Mutations in an antibody Fv against a DUF2922 protein

The target was a DUF2922 domain-containing protein from Eubacteriales: MKGGIFKMADKSLVMTFINQEGTRANITLPGVKDNITQQEVSVVMDTIIAGNVFASSGGDLLSKHSAQVTERNVTELNVR

The starting Fv, numbered sequentially along each chain, was: VH: EVQLVESGGGLVQPGGSLRLSCAASGLTLSDNGTRWVRQAPGKGLEWVSLIKSGGKTYYADSVKGRFIISRHNSKNILYLQMNSLRAEDTAVYFCARHTDGTIREVWGQGTAVTVSA VL: DIQLTQSPSFLSASVGDRVTITCRASQGIGKFFAWYQQKPGRAPKLLIYAAFLLQSGVPSRFSGSGSGTVFTLTISSLQPEDFATYYCQQFKNFPWTFGQGTKLEIK

Co-folded model of the target and the binder:
Amino acid sequence: MKGGIFKMADKSLVMTFINQEGTRANITLPGVKDNITQQEVSVVMDTIIAGNVFASSGGDLLSKHSAQVTERNVTELNVR
Amino acid sequence: EVQLVESGGGLVQPGGSLRLSCAASGLTLSDNGTRWVRQAPGKGLEWVSLIKSGGKTYYADSVKGRFIISRHNSKNILYLQMNSLRAEDTAVYFCARHTDGTIREVWGQGTAVTVSA
Amino acid sequence: DIQLTQSPSFLSASVGDRVTITCRASQGIGKFFAWYQQKPGRAPKLLIYAAFLLQSGVPSRFSGSGSGTVFTLTISSLQPEDFATYYCQQFKNFPWTFGQGTKLEIK
């Protein structure tokens, strides 16, 4: 079990859109750089909508809903 | 694992036809647009065709009217029917798309087509 | 059709050098633009989406900038594994198009 030293965690950019059916759909970039800005994310989301190769089970992506940077941290426990 | 595997390439004479396949695993082809990109020996990349999730298709001018992109949803296979082949269609053909729910892309390793008398 | 012209078409550089590749579009394409890397015998790999967004696993020495008609790819300190051909691509309008490529050779 890794004790007091915490590994650098992977960060993911999660971009949430509203699709043609009016439901939410996510597009993710794993391993996003630490210093991505709100404006940069907004531009990427606009590009995804207008570029129009992405879809969801509810159809095309029509508008931006939200975005977040998530961080996954894993501490393995000895259970044996 | 996510994988695209092209097949169906070979040697064909000018004016002939060939159908390429791109078999997908670990992703659902009908959920996003999938495309063909080709590369002639020693040359650059050329976009050939796209089929969107809803089935709408687009073609490069150089292949319009001769090539037909299609998708069999239940088999999860993308096709490229190439008719009236010309020497300039000689290339390695790749299929590619974004992986499900991400900006990341997956590409096949390509299948070679040679059009020669 | 939107033409993309890369410069230079061929570049020879040393490990540690700063390298810049330019792509010019024949009309405005906003940020509907991507950079690809291709090593001999392999499929292309998406490096940068929307002109600036580095893909997962791409080293931070790579960066992209630009909007409209002029775009740049920069490698801040060239490494041996960066020997490849680099392509720009626009996805603003159909037909989608690639630049002619820039072959980067390590001296």
């Amino acid at each position: 079990m890794k004790g007091g030293i915490f590994k650098m965690a992977d960060k993911s950019l999660v971009m949430t859109f509203i699709n043609q059916e009016g439901t939410r759909a996510n597009i993710t970039l794993p391993g996003v750089k630490d210093n991505i800005t709100q404006q940069e994310v907004s531009v990427v989301m606009d590009t995804i909508i207008a570029g129009n190769v992405f879809a969801s089970s509810g159809g095309d992506l029509l508008s931006k809903h939200s975005a977040q940077v998530t961080e996954r941290n894993v501490t393995e426990l000895n259970v044996r | 694992e996510v994988q695209l595997v092209e097949s169906g390439g070979g040697l064909v004479q000018p004016g002939g036809s060939l159908r390429l396949s791109c078999a997908a695993s670990g992703l659902t082809l009908s959920d996003n647009g999938t495309r063909w990109v080709r590369q002639a020996p020693g040359k650059g990349l050329e976009w050939v065709s796209l089929i969107k999730s809803g089935g709408k298709t687009y073609y490069a001018d150089s292949v319009k009217g001769r090539f037909i992109i299609s998708r069999h949803n239940s088999k999860n296979i993308l096709y490229l029917q190439m008719n009236s082949l010309r020497a300039e269609d000689t290339a390695v053909y790749f299929c590619a798309r974004h992986t499900d729910g991400t900006i990341r892309e997956v590409w096949g390793q390509g299948t070679a087509v040679t059009v020669s008398a | 059709d939107i033409q993309l012209t890369q410069s230079p078409s061929f570049l020879s550089a040393s490990v540690g050098d700063r390298v810049t590749i330019t792509c010019r579009a024949s009309q405005g394409i906003g940020k509907f633009f991507a950079w690809y890397q291709q090593k001999p015998g392999r499929a292309p790999k998406l490096l940068i989406y929307a002109a600036f967004l580095l893909q997962s696993g791409v080293p931070s020495r790579f960066s992209g900038s630009g909007s409209g008609t002029v775009f740049t790819l920069t490698i801040s300190s060239l490494q041996p594994e960066d020997f490849a051909t680099y392509y720009c691509q626009q996805f603003k309008n159909f037909p989608w198009t690639f630049g002619q490529g820039t072959k980067l050779e390590i001296k």

All structures and binding outcomes here were predicted by computation, and none was measured.

1. The first candidate carried light Y49R/L54P. Framework residue Tyr49 lay against target helix residues Val44, Thr47 and Ile48, while Leu54 in CDR-L2 grazed target Leu29. The prediction was that the pair greatly weakened binding, so the starting design remained the running best. No reliable pose emerged. A charge on this largely nonpolar patch, or proline's backbone constraint, could have been responsible.

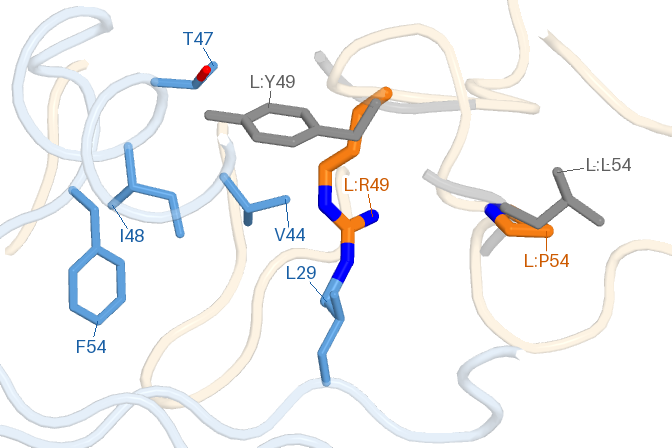
Light Y49R/L54P near target Val44, Thr47 and Ile48, with old side chains gray, new ones orange and target residues blue. In every panel, a dashed line is a polar contact in that particular model; a bond that most other predictions lack is treated as absent in the text.

2. Light Y49H/F52Y changed the same tyrosine along with CDR-L2 Phe52, which touched target Glu40 and Val44. Given these mutations, the Fv was expected to bind far worse, and they were dropped. Its placement became uncertain, perhaps because the smaller, more polar histidine covered the helix poorly.

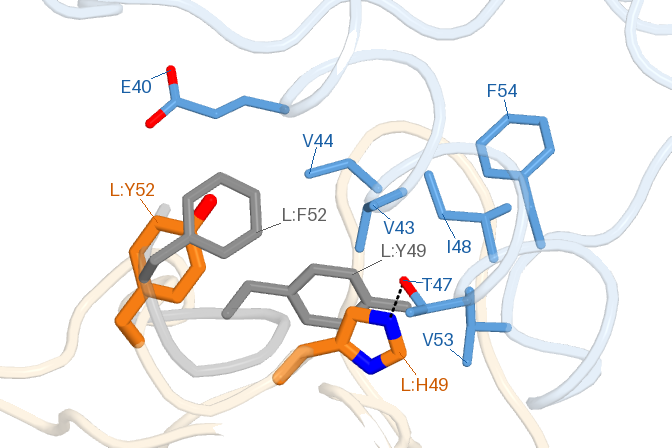
Light Y49H/F52Y near target Glu40, Val44, Thr47 and Ile48.

3. Heavy N32Y came with light S56G. Asn32 in CDR-H1 contacted target Phe54 and hydrogen-bonded to the Ala55 backbone; Ser56 in CDR-L2 bonded to the target's Pro30 backbone. According to the prediction, this candidate held the target far worse, and it was discarded. No dependable complex was obtained. Removing both side chains that bonded to backbone was a plausible cause.

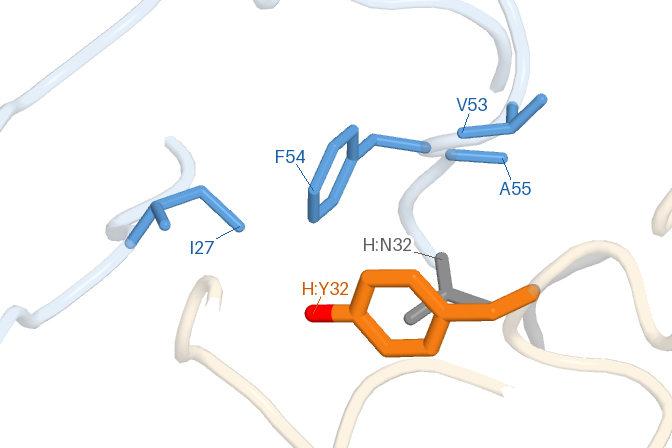
Heavy N32Y near target Phe54 and Ala55.

4. Heavy S53D altered a CDR-H2 serine that brushed target Ala55, and light Y49L replaced the ring covering the target helix. Predicted binding afterward was much weaker, leaving the running best unchanged. The pose was unresolved. Leucine may have lacked the ring's breadth, or the aspartate may have been repelled by nearby target Asp60.

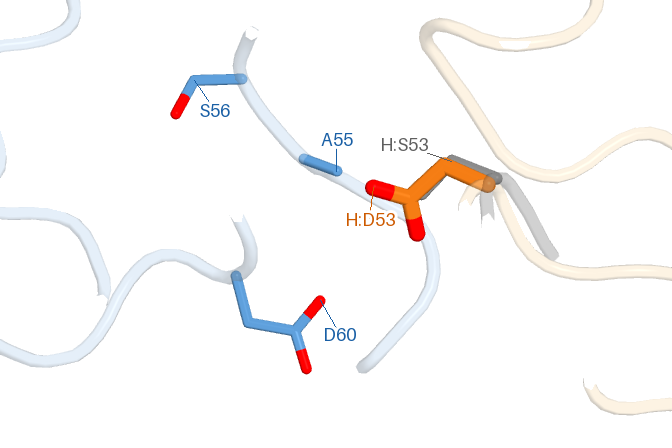
Heavy S53D near target Ala55, Ser56 and Asp60.

5. Heavy I103R accompanied light F32Q. Ile103 in CDR-H3 touched target Met15 and Ile48 and shared a backbone hydrogen bond with Thr28; Phe32 in CDR-L1 covered target Thr47, Ala50 and Gly51. The forecast was that the pair severely weakened binding, and neither was kept. With no trustworthy pose to inspect, the likely explanation was polar groups replacing hydrophobic packing.

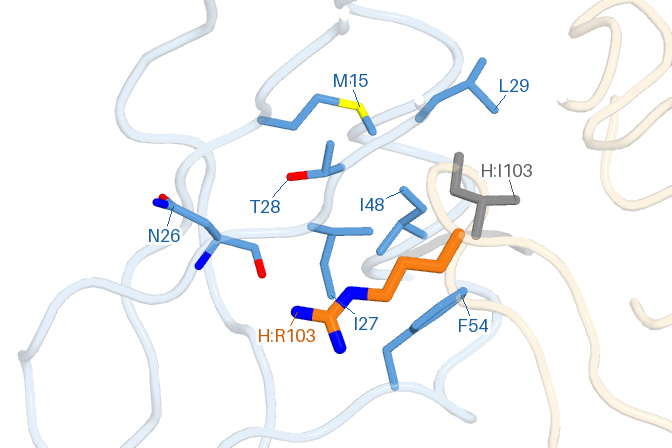
Heavy I103R, laid onto the earlier design's pose, near target Met15, Thr28 and Ile48.

6. Light F52M/L53G replaced the ring beside target Glu40 and Val44, and the leucine touching target Leu29 and Val44. So changed, the Fv was expected to bind much worse, and the starting design stood. No pose was credible. Glycine probably left a gap and loosened CDR-L2, though methionine's share was unknown.

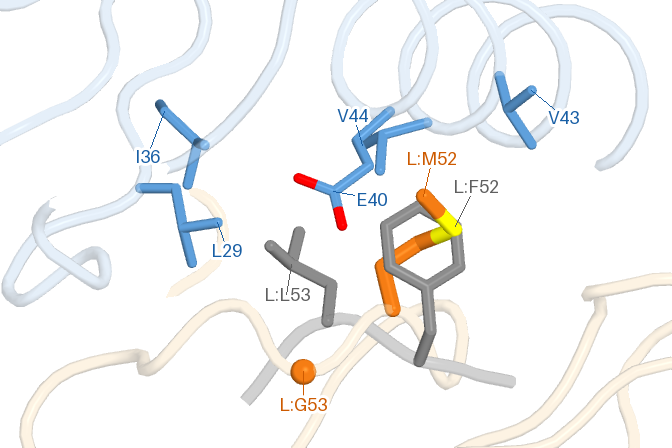
Light F52M/L53G near target Leu29, Glu40 and Val44.

7. Heavy I103L reshaped the side chain facing target Met15 and Ile48, while light K31Y replaced a CDR-L1 lysine resting on target Val43. By the prediction, the pair made the Fv better at holding the target, and this became the running best. Leu103 retained the earlier contacts and added target Ile27, Leu29 and Phe54; Tyr31 still touched Val43. Leucine seemed to fill the hydrophobic pocket more fully, but neither mutation was tested alone.

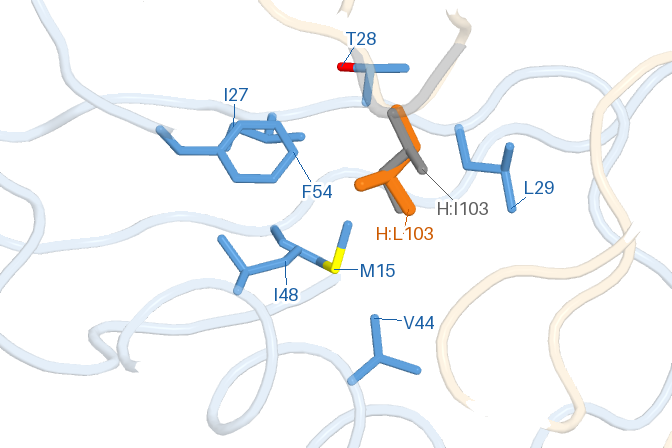
Heavy I103L among target Met15, Ile27, Leu29, Ile48 and Phe54.

8. Heavy L50I was paired with light F52Y. Leu50 in CDR-H2 pressed on target Val53, and Phe52 now met target Glu40, Val43 and Val44. Computed binding after these mutations was weaker, so both were dropped. Ile50 scarcely reached Val53, whereas Tyr52 kept its packing and hydrogen-bonded to the Glu40 backbone. The new bond may not have repaid the lost packing or the cost of desolvating a hydroxyl.

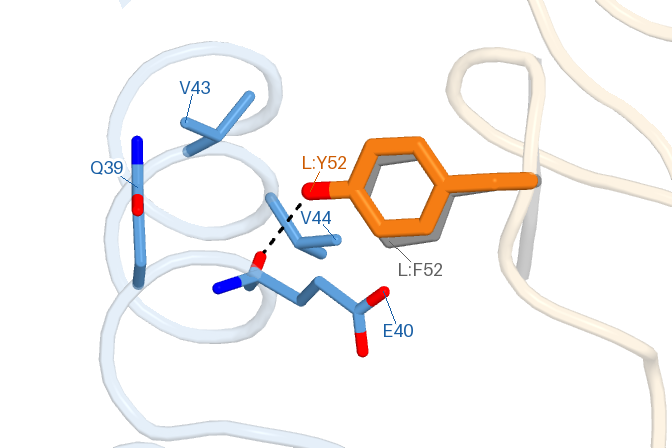
Light F52Y near target Glu40, Val43 and Val44.

9. Heavy G101N and light S56N changed residues bonded to the target backbone, Gly101 in CDR-H3 at Thr28 and Ser56 at Pro30. The prediction was that they weakened binding, and the running best stayed. Both bonds survived and Asn56 added packing against Pro30, but heavy Lys52 stopped packing against target Asn52. The contacts offered no clear explanation.

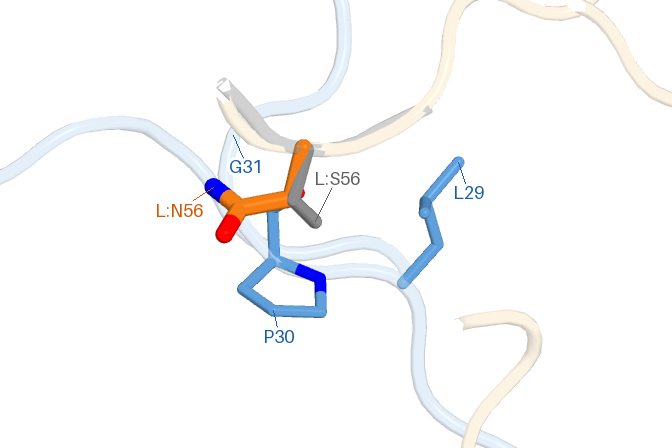
Light S56N near target Leu29, Pro30 and Gly31.

10. Light F52H/F94W replaced the ring over target Glu40, Val43 and Val44, and a CDR-L3 ring skimming target Asn52. Given both, the Fv was expected to bind worse, and neither was retained. His52 bonded to the Glu40 backbone but lost Val44, and Trp94 only grazed target Val53. Light Ala50 and Ser56 gained packing against target Val44 and Pro30, respectively. A more polar ring possibly suited the helix less well.

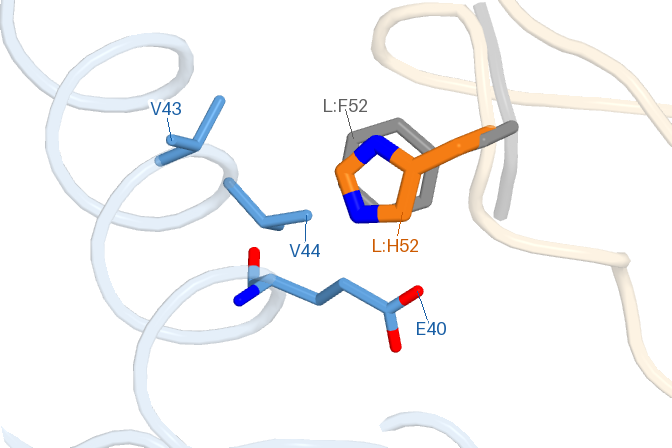
Light F52H near target Glu40, Val43 and Val44.

11. Heavy G33A/G54R replaced two glycines. Gly33 in CDR-H1 shared a backbone hydrogen bond with target Val53, while Gly54 in CDR-H2 had no lasting contact. According to the prediction, this candidate held the target better, and it became the running best. Ala33 kept the bond and added packing against Val53. Arg54 hydrogen-bonded to target Gln20 and formed a salt bridge with Asp60. Either gain might have outweighed the loss of heavy Lys52's packing against target Asn52.

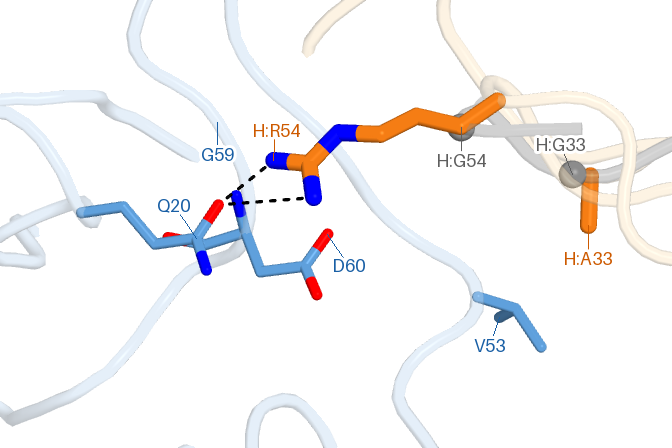
Heavy G33A/G54R near target Gln20, Val53 and Asp60.

12. Heavy L103V shortened the side chain in the hydrophobic pocket, and light Y31D replaced the ring on target Val43. Modelled binding afterward was far weaker, and the pair was rejected. The Fv could not be placed reliably. Valine may have underfilled the pocket, and aspartate would have brought charge to a nonpolar contact.

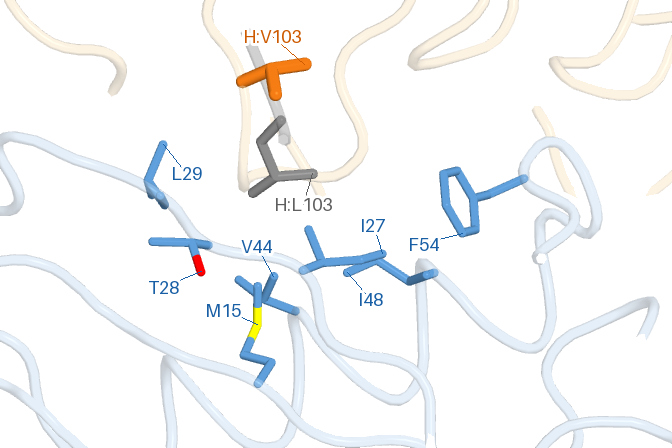
Heavy L103V among target Met15, Ile27, Leu29, Ile48 and Phe54.

13. Heavy D31T altered a CDR-H1 residue in marginal contact with target Ala55, and light Y31H exchanged the ring on target Val43. The forecast was that they strengthened binding, making this the running best. Both positions kept their contacts, while heavy Lys52 moved its hydrogen bond from the backbone of target Asn52 to its side chain. These small shifts did not clearly account for the gain.

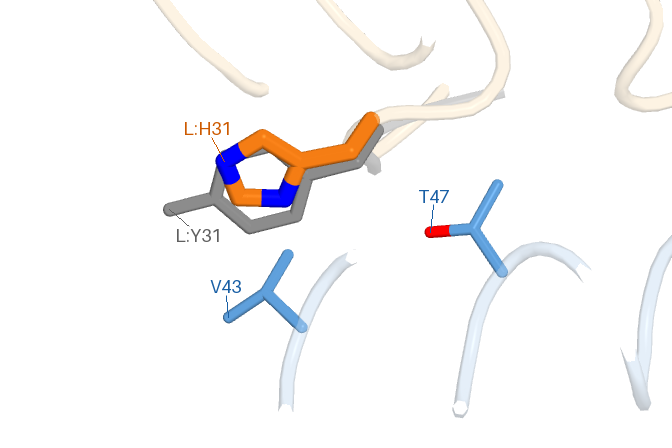
Light Y31H near target Val43 and Thr47.

14. Heavy G101I/T102H changed the glycine bonded to target Thr28 and a threonine that lightly touched target Ile27, Thr28 and Phe54. With this pair, the Fv was expected to bind far worse, and it was set aside. Ile101 met Ile27 but lost the backbone bond, and His102 made no stable contact. Despite some new packing elsewhere, heavy Asn32, Lys52 and Leu103 lost interactions with target Phe54, Asn52 and Met15, respectively. The added bulk probably shifted CDR-H3 against the target strand.

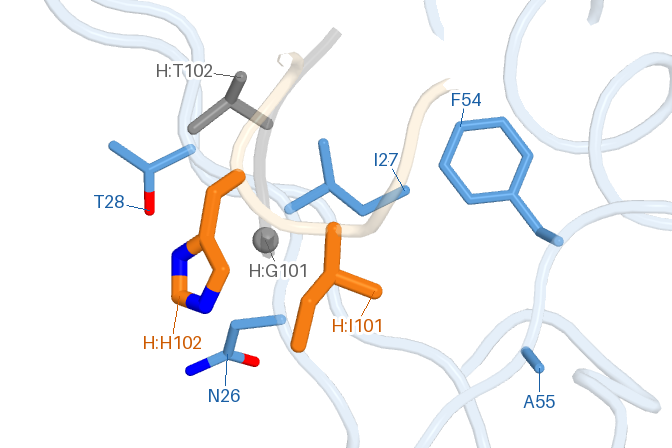
Heavy G101I/T102H near target Ile27, Thr28 and Phe54.

15. Heavy S53A and light S56T replaced two serines, the first brushing target Ala55 and Asp60, the second bonded to the target's Pro30 backbone. Predicted binding afterward was about the same, so the running best stood. Thr56 kept the bond and packed against Pro30, Ala53 grazed only Ala55, and heavy Lys52's bond returned to the target's Asn52 backbone. Both sites apparently tolerated modest changes.

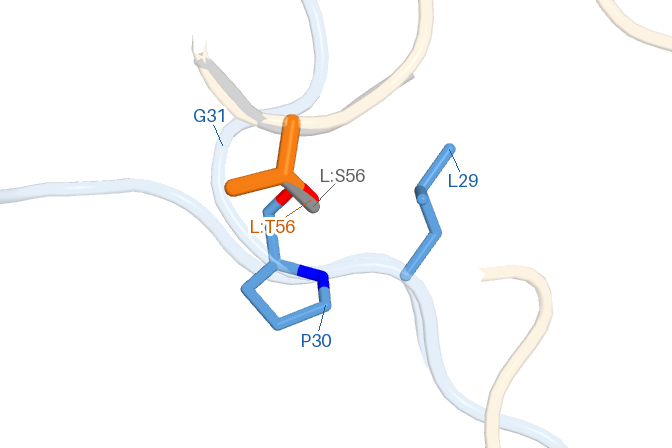
Light S56T near target Leu29, Pro30 and Gly31.

The best design overall was candidate 13, predicted to bind far better than the start and with a confidently modelled interface. It carried heavy D31T/G33A/G54R/I103L and light K31H: VH: EVQLVESGGGLVQPGGSLRLSCAASGLTLSTNATRWVRQAPGKGLEWVSLIKSRGKTYYADSVKGRFIISRHNSKNILYLQMNSLRAEDTAVYFCARHTDGTLREVWGQGTAVTVSA VL: DIQLTQSPSFLSASVGDRVTITCRASQGIGHFFAWYQQKPGRAPKLLIYAAFLLQSGVPSRFSGSGSGTVFTLTISSLQPEDFATYYCQQFKNFPWTFGQGTKLEIK

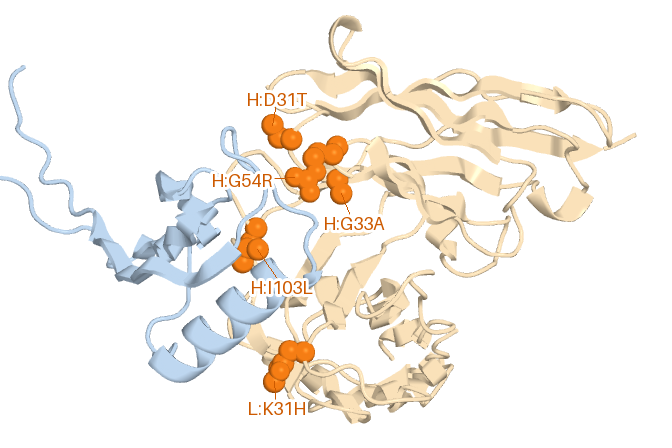
The final complex, with the target pale blue, the binder pale orange and side chains differing from the start as orange spheres.

The predictions favored hydrophobic packing framed by hydrogen bonds to the target backbone, although paired mutations left individual contributions uncertain. In the heavy chain, they favored leucine at 103 in the pocket around target Met15 and Ile48, and glycine at 101 against target Thr28. Heavy Asn32, Ala33, Leu50 and His98, with light Trp96, held the target's Val53 to Ala55 loop, while heavy Arg54 supplied a positive charge for target Asp60.

Along the target helix, the predictions favored rings at light His31, Phe32, Tyr49, Phe52 and Phe91, with nonpolar Leu53 alongside. A small hydroxyl side chain at light 56 suited the target's Pro30 backbone. They disfavored candidates that replaced light Tyr49 or Phe52, put charge on nonpolar patches, shrank hydrophobic side chains or added bulk at heavy 101.